# Reshaping a nanobody against an excisionase-family DNA binding domain

The target is an excisionase-family DNA binding domain from Mycobacteriaceae, possibly one part of a larger protein.

Target sequence: MSENDMVTEQLADTVDESPLHTVPEPPRLYTMEEAADRLRVSREYLYRLRKSGDLIVVKFGRRVLVESAEIDRVIAAARTAA

Starting nanobody: QVQLVESGGGSVQAGGSLRLSCAASGSTSGRIAMAWFRQAPGKGREGVAVIAGSPYYLDAVKGRFTISQDNAKNTLYLQMNSLKPEDTAMYYCAAAELNYDTGEYSFDDDNAYWGQGTQVTVSS

Modelled complex:
Amino acid sequence: MSENDMVTEQLADTVDESPLHTVPEPPRLYTMEEAADRLRVSREYLYRLRKSGDLIVVKFGRRVLVESAEIDRVIAAARTAA
Amino acid sequence: QVQLVESGGGSVQAGGSLRLSCAASGSTSGRIAMAWFRQAPGKGREGVAVIAGSPYYLDAVKGRFTISQDNAKNTLYLQMNSLKPEDTAMYYCAAAELNYDTGEYSFDDDNAYWGQGTQVTVSS
């Protein structure tokens, strides 16, 4: 069930159809905050996944990072459980 | 056990480019993440870029540096463009194994492997 969208309205009150023409972002590592935003879940939820070993992370300096493929896995797992 | 050997450092004028290489040898028991760190004189060591499937960069180098791997040659690269004097530092290659019990790659302790470093000097 995808939404082909990115945006049906919004900020773009100056732009007619929305900024759906942006180039898809390549795979990357995300901070935990970015990952939570991308998944539209709380940081608490991600912390629980990490604590249980269900979220692979990279500790890099003061940052904790999550691979985009791992985010995709979490999305897929949530759809199956729903 | 992994050994890492960096090369490609040198002196260059601001705006120039360098490509660092890190030859890895030895064996690991599982998945690894590889990274570049740097340390300027009198400063702590800071992460520059890491790749674990996909890359992540220090904000100060985004758009100028590119980390990549050639798995056939067991070599990690850092392409450094638009160099600035503040990029002057000793650059280190590092590798971290995935800890399957915690689900973590970590560069914070003795579980990571480190190279000896290669000097990059950028003059204005």
């Amino acid at each position: 069930m995808s939404e082909n969208d990115m945006v049906t309205e919004q900020l773009a009150d100056t732009v007619d159809e929305s900024p759906l023409h942006t180039v898809p972002e390549p795979p990357r590592l995300y901070t935990m905050e970015e990952a939570a935003d991308r998944l539209r879940v709380s940081r608490e939820y991600l912390y629980r996944l990490r604590k249980s070993g269900d979220l692979i992370v990279v500790k890099f300096g003061r940052r904790v990072l999550v691979e985009s493929a791992e985010i995709d896995r979490v999305i897929a797992a949530a759809r199956t459980a729903a | 056990q992994v050994q890492l050997v960096e090369s490609g450092g040198g002196s260059v004028q601001a705006g120039g480019s360098l490509r660092l290489s890190c030859a890895a040898s030895g064996s690991t028991s599982g998945r690894i993440a590889m990274a570049w760190f740097r340390q300027a004189p009198g400063k702590g060591r800071e992460g520059v870029a890491v790749i674990a499937g996909s890359p992540y960069y220090l904000d100060a180098v985004k758009g100028r540096f590119t980390i990549s791997q050639d798995n056939a040659k067991n070599t990690l690269y850092l392409q450094m463009n638009s160099l600035k004097p503040e990029d002057t530092a000793m650059y280190y290659c590092a590798a971290a194994e995935l800890n399957y019990d915690t689900g973590e790659y970590s560069f914070d302790d003795d579980n990571a492997y480190w190279g000896q470093g290669t000097q990059v000097t950028v003059s204005s």

The site spans target strand residues, including Leu29, Val57 to Phe60, Leu65 and Glu67, along with nearby loops and Arg50 on a helix. Numbering runs sequentially along each chain, not by an antibody scheme. Every structure and outcome here comes from prediction, and none has been measured.

## CDR2 and CDR3

Q: What does Y56V in CDR2 do to the starting design?

A: It ranks far worse. The binder's Tyr56 rests against target Leu29, Phe60 and Leu65, whereas the valine variant cannot be placed reliably. A short, branched side chain probably cannot span this hydrophobic patch.

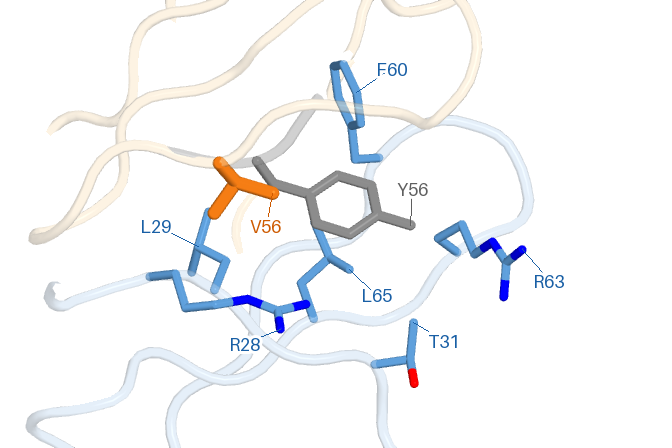
Y56V overlaid on the earlier pose near target Leu29, Phe60 and Leu65, with the old side chain gray, the new orange and target residues blue. Each close-up shows one of several predicted models, with close polar atoms joined by dashes; the text counts only contacts that most of the models share.

Q: How does the neighbouring mutation P55Y fare?

A: The ranking holds steady. The binder's proline only grazes target Leu29, while tyrosine makes a backbone hydrogen bond with it. Binder Ser54 and Asp108 also pick up contacts, without evident benefit, and the starting design remains the current lead.

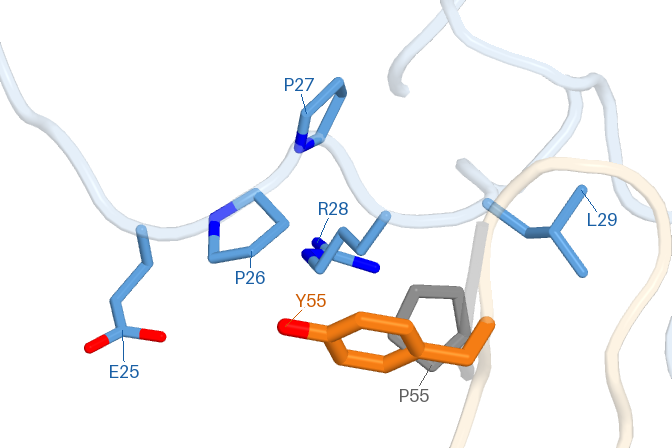
P55Y beside target Pro27, Arg28 and Leu29.

Q: What happens with S106D in CDR3?

A: It is expected to help and becomes the current lead. The binder's serine simply lies against target Lys59. Aspartate keeps that contact and adds a salt bridge, so pairing opposite charges is the likely benefit.

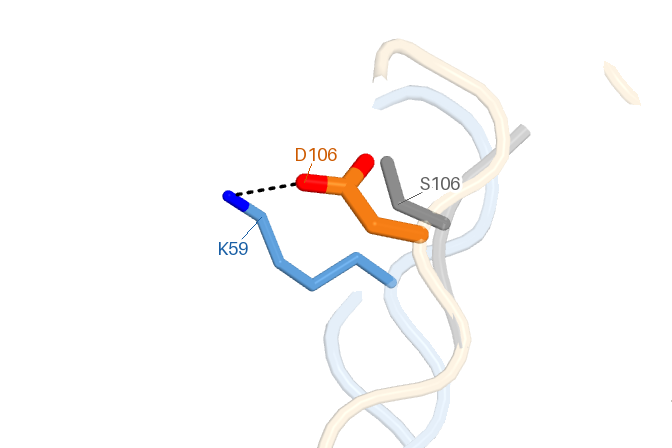
S106D beside target Lys59.

Q: How does Y56N/L98I compare?

A: It comes out far behind in the prediction, with no dependable pose. In the current lead, binder Tyr56 covers the hydrophobic patch and hydrogen-bonds to target Arg63, while binder Leu98 touches target Ile56. Small, polar asparagine seems a poor replacement for the ring, though the two mutations cannot be separated.

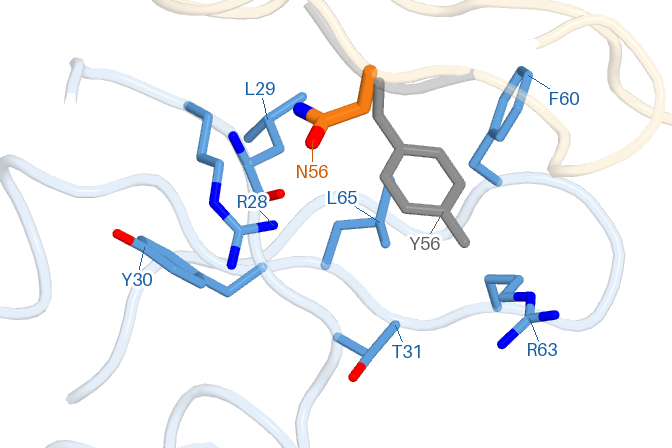
Y56N overlaid on the earlier pose near target Leu29, Phe60, Arg63 and Leu65.

Q: What about G103K/F107L, both in CDR3?

A: The modelled interaction gets stronger, and both are carried forward. Binder Lys103 keeps glycine's backbone bond to target Val57 and adds contact with target Gly53 and Ile56. Binder Leu107, like phenylalanine, bonds to target Lys59's backbone and leans on Phe60.

Elsewhere, binder Asp108 gains contact with target Phe60 and Gly61, while binder Glu104 stops resting on Lys59. The added contact may explain the gain, but neither mutation is tested alone.

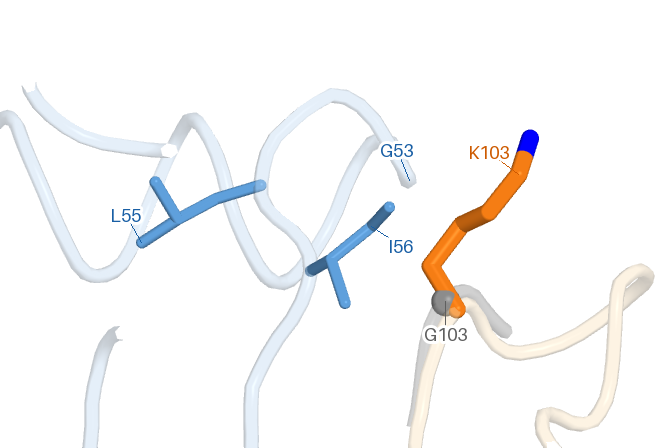
G103K beside target Gly53, Leu55 and Ile56.

Q: What does S54G in CDR2 change?

A: The variant is a better predicted binder and becomes the current lead. The binder's serine touches target Pro27 and Arg28 and hydrogen-bonds to Arg28's backbone; glycine barely brushes them. However, binder Val50 now reaches target Leu29, suggesting that a smaller, more flexible residue lets CDR2 settle better.

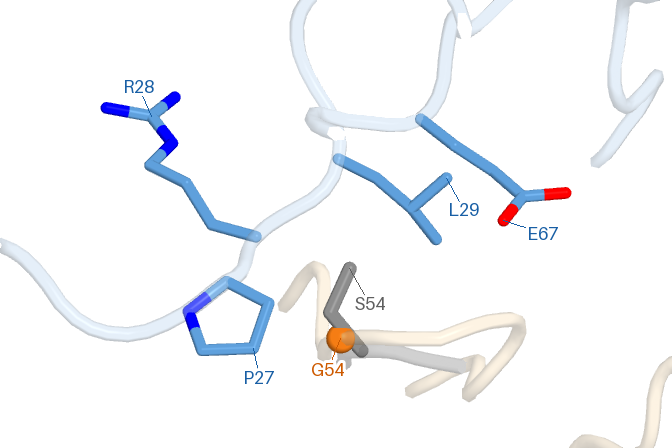
S54G near target Pro27, Arg28 and Leu29.

Q: How does E104W in CDR3 turn out?

A: It is expected to hurt. The binder's glutamate forms a salt bridge with target Arg50 and touches Val57. Tryptophan lies against both, and Lys59 too, but has no charge, and binder Asp108 loses some contacts. Bulk apparently cannot replace the charge pair.

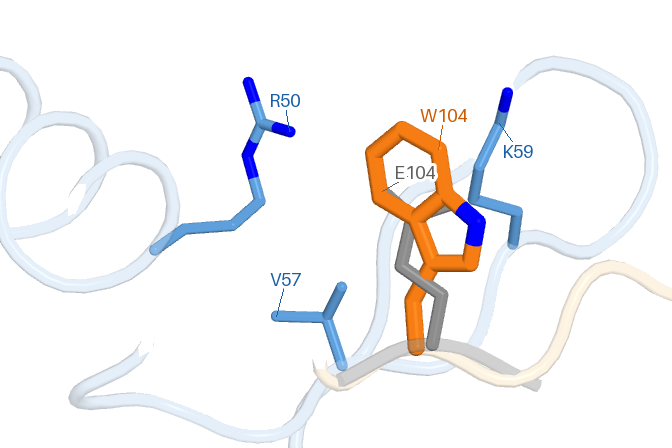
E104W beside target Arg50, Val57 and Lys59.

## CDR2 and the patch around target Leu29

Q: What is the effect of Y56F?

A: It ranks level with the current lead, which stays. The binder's phenylalanine touches target Leu29, Thr31, Phe60, Arg63 and Leu65 just as tyrosine does, losing only the hydrogen bond to Arg63. The ring therefore seems to matter more than the hydroxyl.

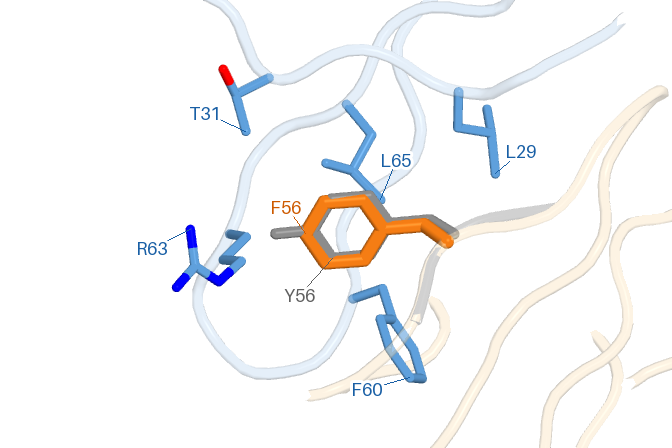
Y56F among target Leu29, Thr31, Phe60, Arg63 and Leu65.

Q: Where does Y56M/L98Y land?

A: It is a poorer predicted binder. Binder Met56 reaches target Leu29, Tyr30 and Leu65 but gives up Thr31, Phe60 and Arg63, and binder Val50 and Pro55 lose their contacts with Leu29. Binder Tyr98 touches target Ile56 as leucine does. The missing ring at binder position 56 is a plausible cause, though either mutation could contribute.

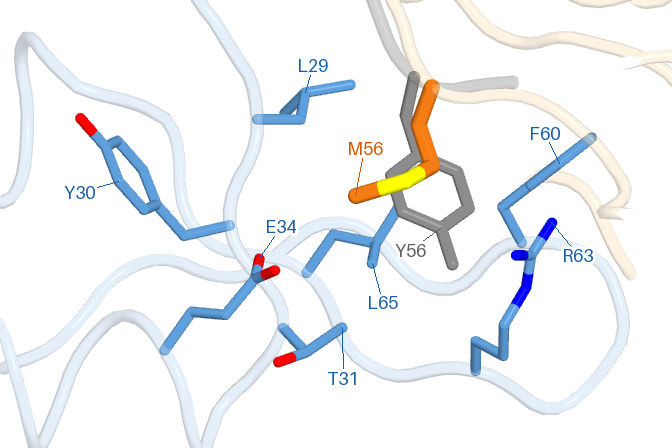
Y56M near target Leu29, Tyr30, Phe60 and Leu65.

Q: What follows from A52P/G54N?

A: The modelled interaction gets much weaker. Binder Ala52 sits against target Leu29 and Glu67, which proline hardly reaches. Binder Asn54 touches target Pro27 more firmly than glycine does, but binder Pro55 loses its backbone bond to Leu29. Both mutations restrict the backbone, so either may distort the loop.

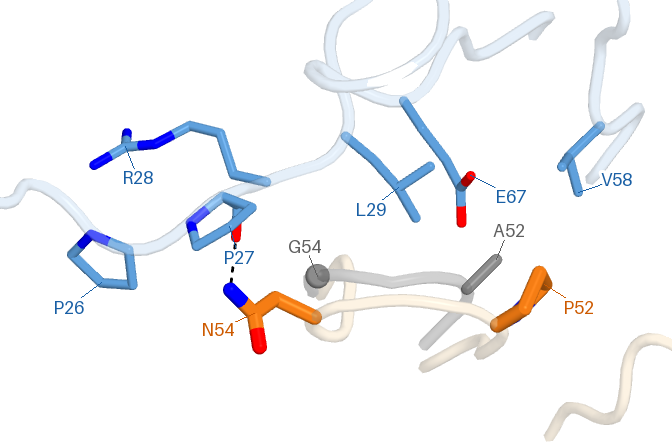
A52P/G54N near target Pro27, Arg28, Leu29 and Glu67.

Q: How does Y56H/Y105L perform?

A: The prediction is about unchanged, and neither is kept. Of tyrosine's partners, binder His56 retains only target Leu29 and Leu65. Binder Leu105 keeps the backbone bonds to target Val57 and Lys59 and contact with Val58, but lets go of Ile56. The contacts do not explain why these losses are tolerated, though histidine does preserve an aromatic ring.

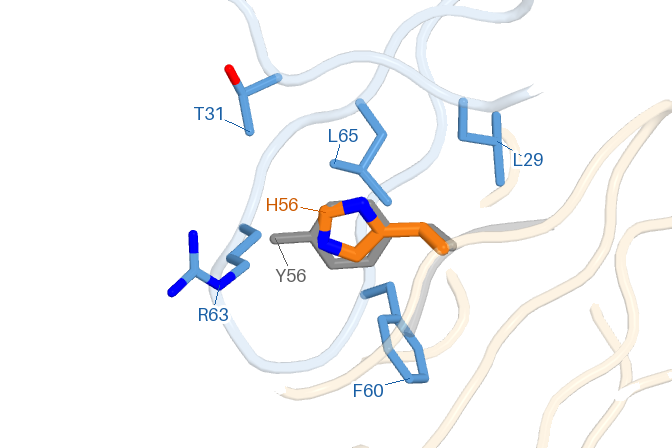
Y56H near target Leu29, Phe60 and Leu65.

## Around target Lys59 and Phe60

Q: What does D108V in CDR3 do?

A: It ties with the current lead. The binder's aspartate touches target Phe60 and Gly61 and hydrogen-bonds to the backbone of Gly61 and Arg62. Valine touches target Lys59 instead, and binder Glu104 gains a salt bridge to that lysine, possibly offsetting the loss.

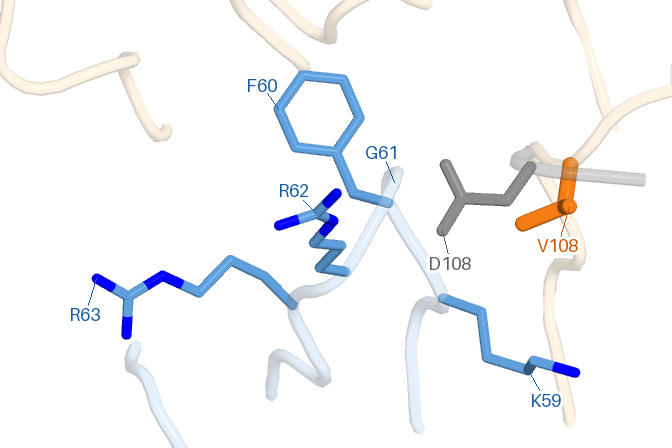
D108V near target Lys59, Phe60, Gly61 and Arg62.

Q: What happens with the reversion D106S?

A: The ranking barely moves, and aspartate stays. The binder's serine loses the salt bridge to target Lys59, and binder Asp108 loses contacts, but binder Glu104 now pairs with the lysine. That may compensate, although the starting design has the same pairing and still benefits from S106D. Aspartate's value seems to depend on its surroundings.

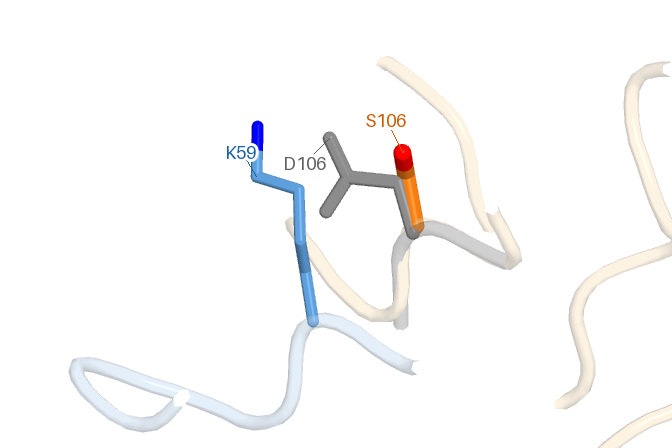
D106S beside target Lys59.

Q: How does R31H/V50F, spanning CDR1 and CDR2, compare?

A: It ranks far worse, and no trustworthy pose emerges. In the current lead, binder Arg31 forms a salt bridge with target Glu67, and binder Val50 fits against target Leu29 and Phe60. Mostly neutral histidine may forfeit the bridge, phenylalanine may crowd the patch, or both.

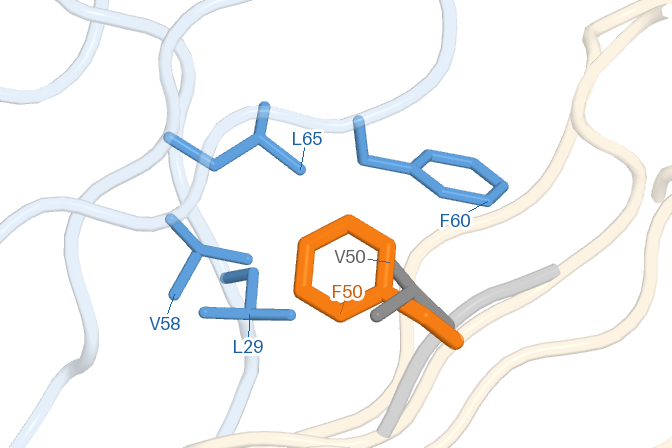
V50F overlaid on the earlier pose near target Leu29, Val58, Phe60 and Leu65.

Q: What about D108G?

A: It neither helps nor hurts appreciably in the prediction. The binder's glycine makes no lasting target contact, giving up aspartate's hold on target Phe60 to Arg62, while binder Glu104 comes to rest on Lys59. Together with D108V, this suggests that the aspartate's hydrogen bonds are dispensable.

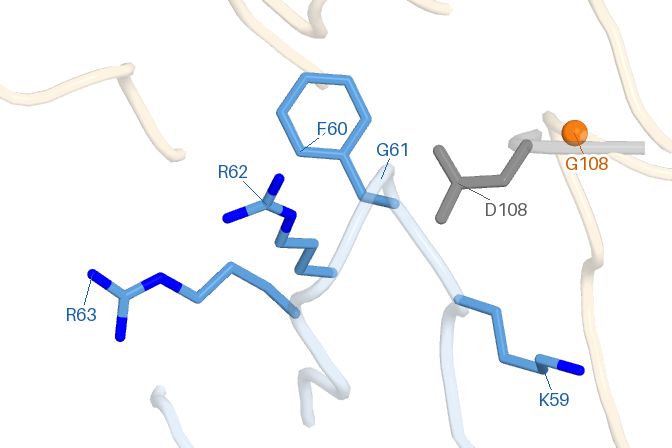
D108G near target Phe60, Gly61 and Arg62.

## Around target Val58 and Glu67

Q: How does Y105L fare by itself?

A: It comes out even with the current lead. The binder's leucine again keeps both backbone bonds and contact with target Val58, while dropping target Ile56, which binder Arg31 now touches. This position probably works through its backbone and modest hydrophobic contact, without needing a ring.

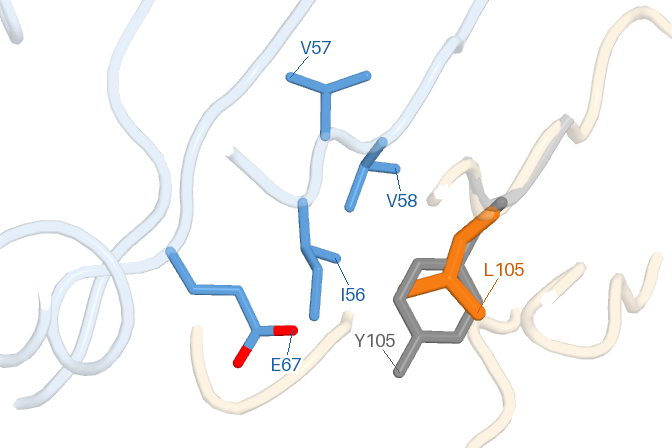
Y105L beside target Ile56, Val57 and Val58.

Q: What does A52H in CDR2 bring?

A: It ranks about the same and is not kept. The binder's histidine trades alanine's contact with target Leu29 for Val58, and adds a hydrogen bond to target Glu67. Evidently a larger side chain fits here, but the new bond brings no net predicted gain.

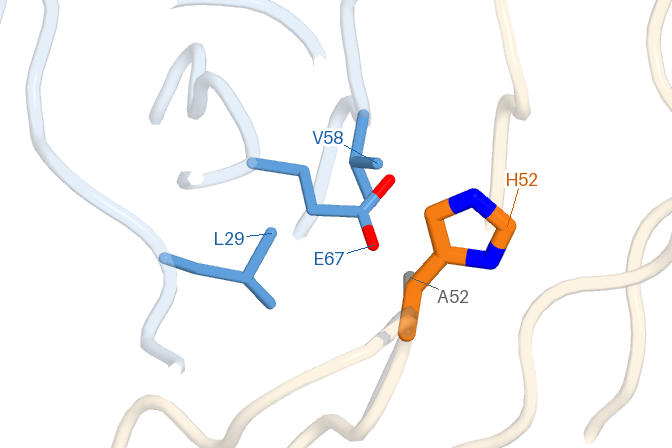
A52H near target Leu29, Val58 and Glu67.

Q: And A52M?

A: The modelled interaction is essentially unchanged. The binder's methionine keeps alanine's contact with target Leu29 but not Glu67, and binder Leu98 and Lys103 slip off target Ile56. Extra hydrophobic bulk appears to offer no advantage, so alanine stays.

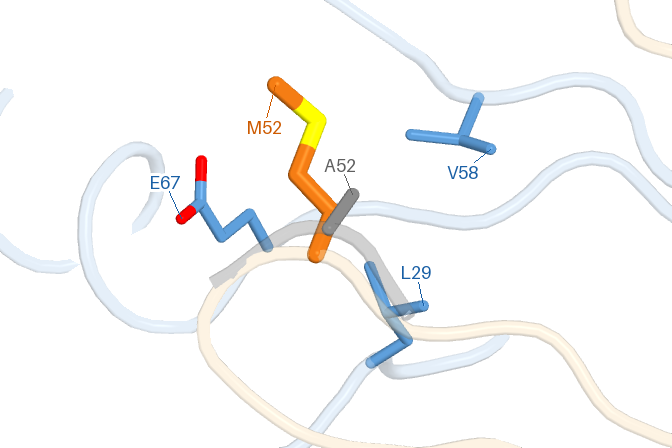
A52M near target Leu29, Val58 and Glu67.

## What the target wants from a binder

The best design carries S54G/G103K/S106D/F107L. It ranks far better than the start, and its interface is predicted with confidence.

Final sequence: QVQLVESGGGSVQAGGSLRLSCAASGSTSGRIAMAWFRQAPGKGREGVAVIAGGPYYLDAVKGRFTISQDNAKNTLYLQMNSLKPEDTAMYYCAAAELNYDTKEYDLDDDNAYWGQGTQVTVSS

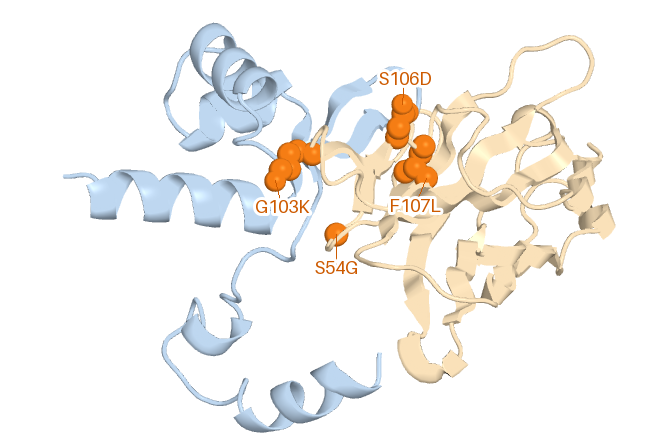
The whole final complex, with the target pale blue, the binder pale orange and side chains that differ from the start as orange spheres.

The predictions favor an aromatic ring at binder position 56, over target Leu29 and Leu65, with binder Val50 alongside and glycine at 54. Binder Ala35, Phe37 and Leu107 help surround target Phe60.

They also favor CDR3 lying along the target strand, with backbone bonds from binder positions 103, 105 and 107 to target Val57 and Lys59. Lys103 and Leu107 are supported as a pair. Opposite charges complete the interface: binder Glu104 with target Arg50, binder Arg31 with target Glu67 and, less essentially, binder Asp106 with target Lys59. Binder positions 52, 55, 105 and 108 tolerate some variety.

The predictions argue against non-aromatic residues at binder position 56 and against trading Glu104's charge for bulk. A52P/G54N and R31H/V50F are also best avoided, though the harmful member of each pair is unresolved.